# Mutational analysis of a minibinder against a Streptomyces transcriptional regulator

The target is a helix-turn-helix transcriptional regulator from Streptomyces, or possibly one domain of it.

Target sequence: MLDPSADDWLQERRHAIGDRIRTERIHRNLTQERLHLAAGISRWSLQELEAGRSNPTLDTLLRIARALDTPLADLVR

Starting minibinder, 68 residues: DELEKMNLEELQRAYLAFLTSLAEYFFRYGESMSPEELRRLSEGFDRRQENFNRLIAEAAARARAAAQ

Predicted complex (target, then binder):
């Protein structure tokens, strides 16, 4: 097995965080519309984060964690 | 500096440890942080995350070159 590029690994990390956010949102029966408003971030930012297309800032992660009522650790591990 | 000398696998482990350490820090101290402490931590986190992303990309390039 050959090691993939660093971009593939970093992309998997971004996808993992995005998937966790999406999973927690769905578990709480929240739409993206409800979550982005509750977290105080733009809808576009939330869409990009859940799709794994951007790195979140810590401020964004904390806003999302608060809105989801979940520990930060559950989003970044 | 010391991260710049790490290979790809070491950097990947260091990045995961960085995220874990942040999560443990917030578990222990998050409720007692002042707004200023939180702002400083947020800026440091964002800077360190960008640095890890850059270093991991550079280490992957070195590993590819060494395999040729």
């Amino acid at each position: 097995m050959l090691d993939p590029s660093a971009d593939d690994w970093l992309q998997e990390r971004r996808h993992a965080i995005g998937d966790r956010i999406r999973t927690e949102r769905i578990h709480r029966n929240l739409t993206q519309e409800r979550l982005h408003l509750a977290a105080g971030i733009s809808r576009w930012s939330l869409q990009e984060l859940e799709a794994g297309r951007s790195n979140p800032t810590l401020d964004t992660l904390l806003r999302i964690a608060r809105a989801l009522d979940t520990p930060l650790a559950d989003l970044v591990r | 500096d010391e991260l710049e000398k790490m290979n790809l696998e070491e950097l990947q482990r260091a990045y995961l440890a960085f995220l874990t350490s942040l999560a443990e820090y917030f578990f222990r101290y998050g409720e007692s942080m002042s707004p200023e402490e939180l702002r400083r931590l947020s800026e440091g986190f964002d800077r360190r995350q960008e640095n890890f992303n850059r270093l991991i990309a550079e280490a992957a390039a070195r590993a590819r070159a060494a395999a040729q």

All structures and changes in binding described here come from computation, and none has been measured.

## 1. A23I

The first mutation enlarges A23, a residue in the binder's helix 1 that rests against target A73. Predicted binding is much weaker than for the starting design, which remains the incumbent. The mutant cannot be placed reliably on the target, so the contacts of I23 are unknown. A β-branched side chain probably does not fit where the two alanines meet.

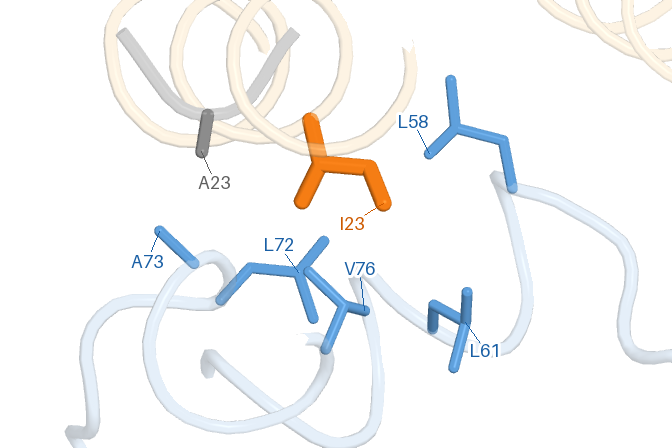
A23I, with the old side chain in gray, the new one in orange and target L58, L61, L72, A73 and V76 in blue. Throughout, dashed lines are the polar contacts of just the one model drawn; the text follows the consensus of the predictions, so the two can differ.

## 2. L41M

In helix 2 of the binder, L41 only grazes target L58. With methionine in its place, predicted affinity is about the same, and the incumbent is kept. M41 makes the same marginal contact, which suggests that either of these similarly sized nonpolar residues can serve here.

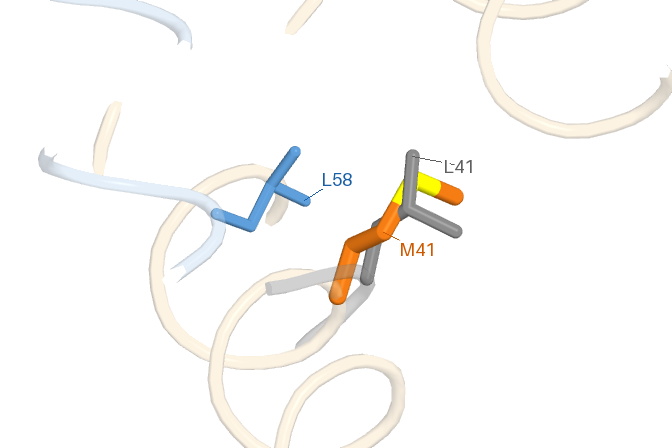
L41M beside target L58.

## 3. S42L

Binder S42, also in helix 2, lies against target L58 and is changed to leucine. This mutant is expected to be a far weaker binder than the incumbent. No dependable model of its complex emerges. Although leucine might seem a natural partner for target L58, a branched, nonpolar group may be poorly accommodated so near the acidic target D59.

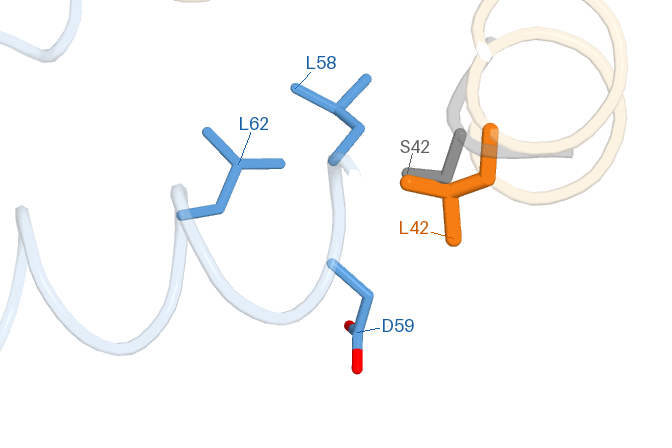
S42L with target L58, D59 and L62.

## 4. L41A

This mutation trims binder L41, with its light touch on target L58, to a methyl group. Predicted affinity is lower than the incumbent's, and the mutant's position on the target is uncertain. Since methionine is tolerated, nonpolar bulk at position 41 may help to shelter target L58 or to brace the binder's own helices.

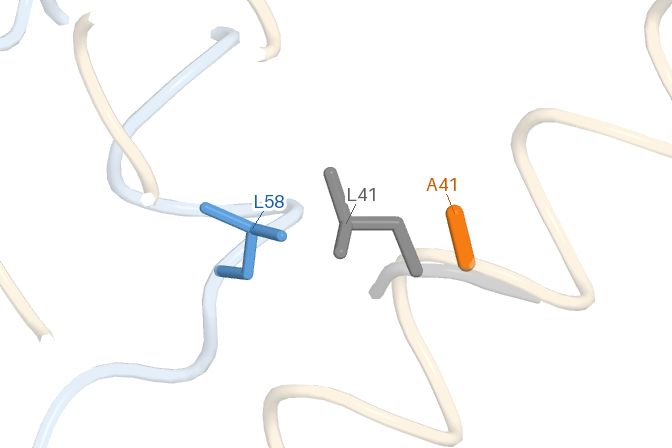
L41A next to target L58.

## 5. F26Y

F26, in binder helix 1, contacts target L58, L62 and L72, and tyrosine adds a hydroxyl to its ring. The mutation is predicted to improve binding greatly, and the mutant becomes the incumbent.

Of the three leucines, Y26 retains only target L62. Elsewhere, binder A23 gains contact with target L72, and binder L41 settles against target L58. The hydroxyl forms no evident hydrogen bond with the target, so the benefit may be indirect: a more polar ring could shift toward solvent and let neighboring residues seat more closely.

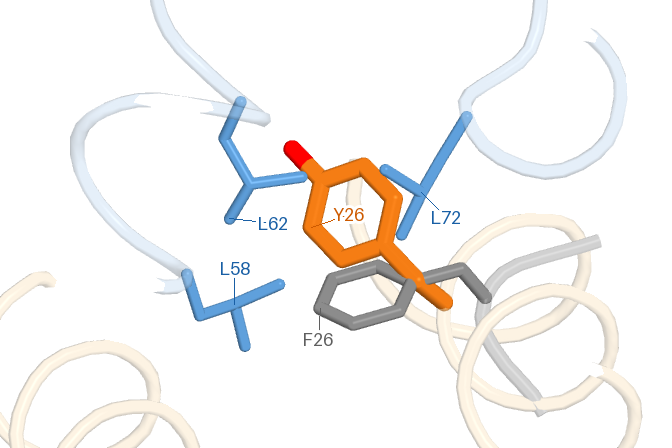
F26Y among target L58, L62 and L72.

## 6. D46S

Binder D46, in helix 2, sits against target T57 and hydrogen-bonds to the backbone of target L58. When serine replaces it, predicted binding is far weaker than for the F26Y incumbent.

S46 has no lasting contact with the target. The hydrogen bond from binder Q49 to the backbone of target P56 also disappears, as does the contact of binder L16 with target R13, while binder L19 now meets target V76. Aspartate is well suited to accepting a hydrogen bond from an exposed amide at the start of a helix, where target L58 lies. Serine is probably too short to provide this anchor, and it lacks the favorable charge.

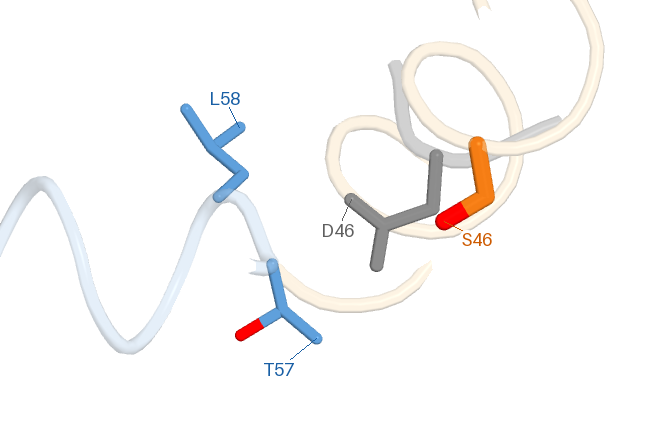
D46S with target T57 and L58.

## 7. Y26L

Here leucine replaces binder Y26, whose ring leans on target L62. Relative to the incumbent, predicted affinity is much lower. L26 touches target L72 instead of L62. The branched side chain may point into the target's nonpolar patch in a way that spoils the fit obtained with tyrosine, so hydrophobicity alone seems a poor guide at this position.

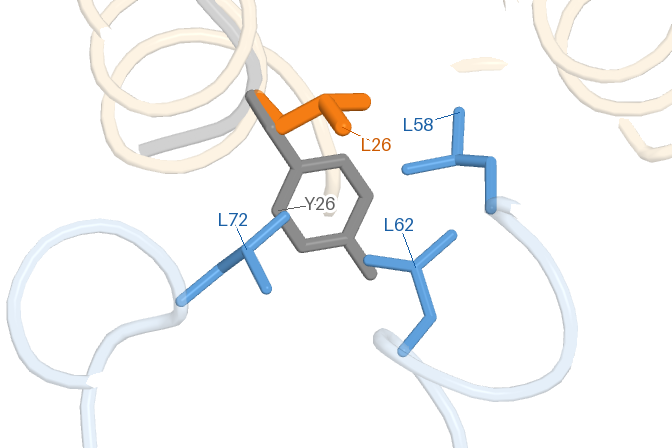
Y26L with target L58, L62 and L72.

## 8. L19V/F45L/R64M

Three binder residues change together. L19 in helix 1 brushes target R13 and V76, F45 in helix 2 presses on target L58, and R64, late in that helix, skims target P4, S5 and A6. The combination is predicted to impair binding severely, and the incumbent stands. No trustworthy bound arrangement is found. Loss of the F45 ring is a plausible cause, since it has the firmest contact of the three, but the effects cannot be separated.

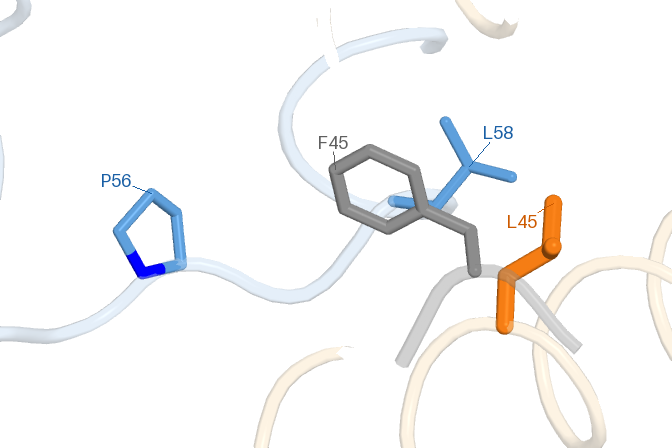
The F45L mutation of the triple mutant, with target P56 and L58.

## 9. S42I

Isoleucine is introduced at binder S42, which still contacts target L58. The mutant is expected to be a weaker binder than the incumbent. I42 reaches target D59 and L62 as well as L58, showing that broader contact need not mean better predicted binding. As with leucine, a nonpolar group may restrict water around the carboxylate of target D59 without offering it a polar partner.

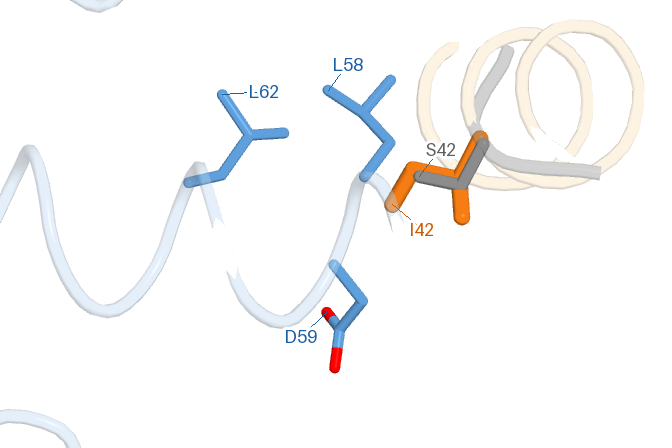
S42I alongside target L58, D59 and L62.

## 10. F45D

This mutation exchanges the ring of binder F45, which lies on target L58, for a short acidic side chain. Predicted affinity is far lower than the incumbent's, and the complex is too uncertain to assign contacts. Aspartate probably both removes hydrophobic packing and places a charge against a nonpolar surface, where shedding its water is costly.

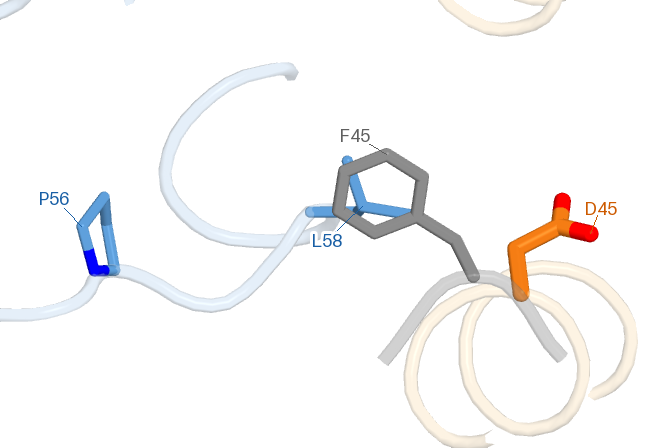
F45D with target P56 and L58.

## 11. S42K

Binder S42, adjoining target L58, is now changed to lysine. Predicted binding is stronger, making F26Y/S42K the incumbent. K42 keeps the contact with target L58, extends along target D59 and forms a salt bridge with it. Lysine appears to suit both neighbors: its flexible methylene chain can lie on the leucine, while its amino group supplies the countercharge that L42 and I42 lack.

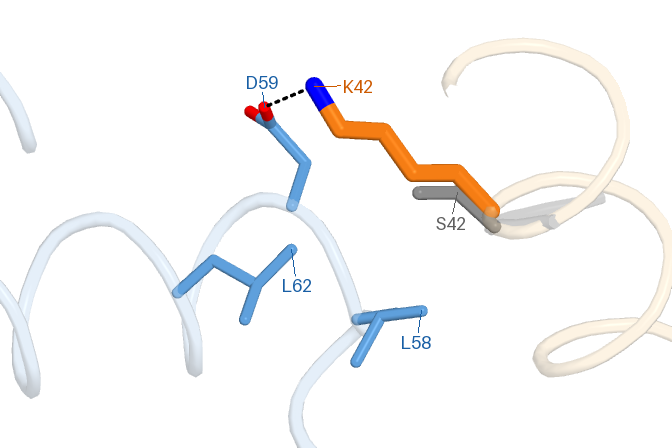
S42K with target L58, D59 and L62.

## 12. N53H

N53, in binder helix 2, contacts target L10 and is replaced by histidine. Predicted binding is essentially unchanged, so the mutation is not carried forward. H53 stays on target L10 and adds a contact with target N55. The site seems to accept either polar side chain, with no evident benefit from the extra contact.

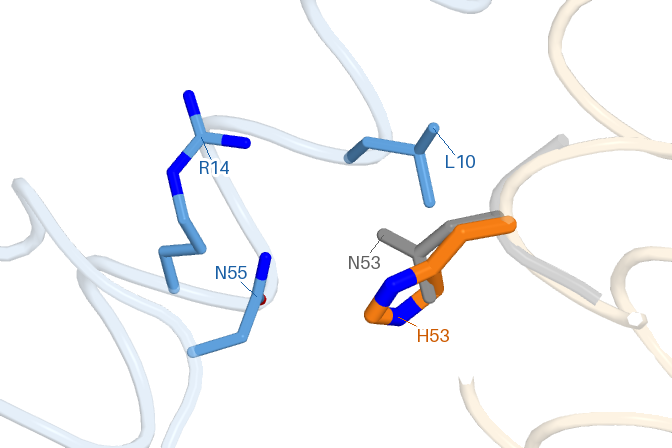
N53H near target L10, R14 and N55.

## 13. Q12M/L41F/A67K

In the incumbent, Q12 of helix 1 rests on target W9 and L41 on target L58, while A67, at the end of helix 2, has no persistent target contact. Mutating all three is predicted to impair binding greatly. The mutant has no well-defined placement on the target. Phenylalanine may be too bulky or rigid at position 41, or methionine may suit position 12 poorly, but no single mutation can be blamed.

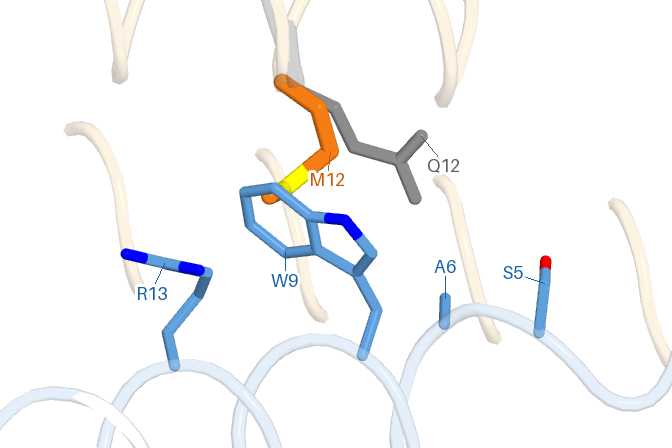
Q12M with target S5, A6, W9 and R13, shown with the mutant laid onto the incumbent's pose.

## 14. Q12W/F45I/Q49I

These mutations alter binder Q12, which contacts target W9; binder F45, which here covers target L58 and L61; and binder Q49 in helix 2, which hydrogen-bonds to the backbone of target P56. The result is expected to be a much weaker binder than the incumbent. Its contacts cannot be modelled reliably. Isoleucine can reproduce neither the side-chain hydrogen bond of Q49 nor the flat face of F45, and W12 may crowd target W9. Any of these could contribute.

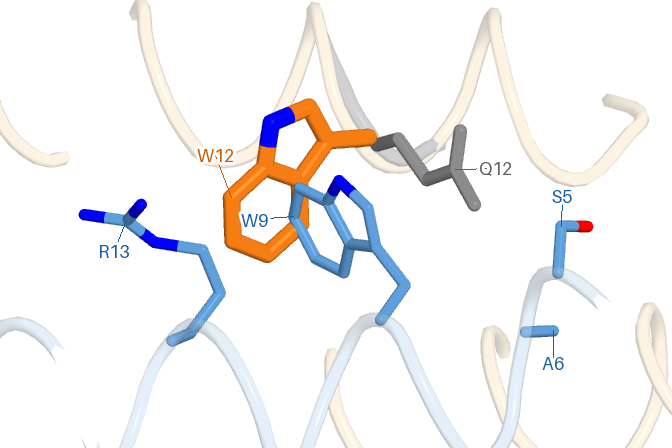
Q12W with target S5, A6, W9 and R13, after superimposing the mutant on the incumbent's pose.

## 15. L22V/Y26A/F27D

All three mutations lie in binder helix 1, where L22 contacts target L58, Y26 contacts target L62, and F27 has no stable partner on the target. Predicted affinity is higher, and this mutant becomes the incumbent.

V22 and A26 only graze their former partners. D27, however, fits against target P71 and L72 and hydrogen-bonds to the backbone of target L72 and A73. In addition, binder E24 gains a salt bridge with target R77, binder Q49 a contact with target N55, and binder N53 a hydrogen bond with target R14.

D27 appears to cap the start of a target helix, much as binder D46 does. The smaller residues at 22 and 26 may permit this approach, which could explain why tyrosine is dispensable here. No mutation is tested alone, so the gain belongs to the set.

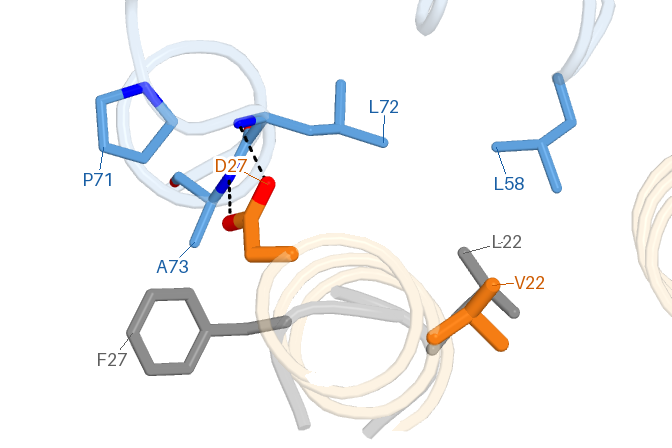
F27D and L22V with target L58, P71, L72 and A73.

## 16. K42S

Binder K42, which touches target L58 and pairs with target D59, reverts to serine. Compared with the incumbent, predicted binding is weaker, and lysine is retained. S42 still meets target L58 but loses both the contact and the salt bridge with target D59. Lysine is thus favored over serine in two backgrounds, supporting the inference that the charge pair contributes.

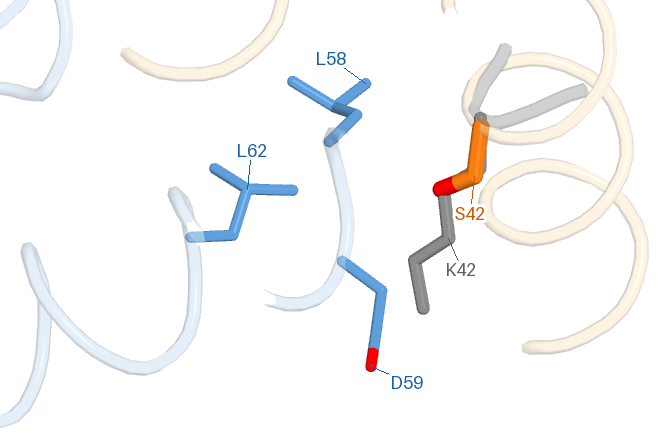
K42S beside target L58, D59 and L62.

## Final design and target preferences

The best design overall is mutant 15, which differs from the starting sequence by L22V/F26A/F27D/S42K. It is expected to be a much stronger binder than the starting design, and its interface is modelled with confidence.

Final sequence: DELEKMNLEELQRAYLAFLTSVAEYADRYGESMSPEELRRLKEGFDRRQENFNRLIAEAAARARAAAQ

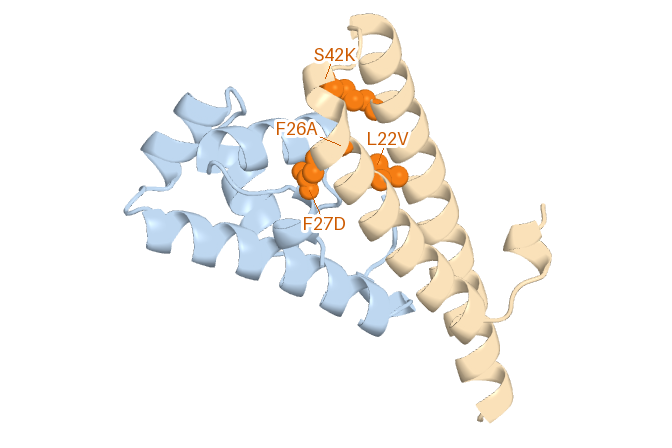
The whole final complex, with the target in pale blue, the binder in pale orange and side chains that differ from the start as orange spheres.

The predictions favor a binder that covers target L58 and L61 with nonpolar side chains and surrounds that patch with polar anchors. In helix 2, this means phenylalanine at 45 and a residue such as leucine or methionine at 41, together with lysine at 42 opposite target D59. Aspartate at 46 and glutamine at 49 engage the target backbone. In helix 1, aspartate at 27 does likewise and is favored in combination with small residues at 22 and 26, while alanine at 23 fits against target L72 and A73 and glutamate at 24 pairs with target R77. With L22 and F27 still in the binder, tyrosine is preferred at 26 over phenylalanine or leucine.

Binder Q12, Y15, L16, N53 and I56 complete the interface around target W9, L10, R13 and R14, although their individual preferences are little tested. The predictions argue against branched bulk at binder position 23, truncation at 41 or 46, branched nonpolar residues at 42, and an acidic residue at 45.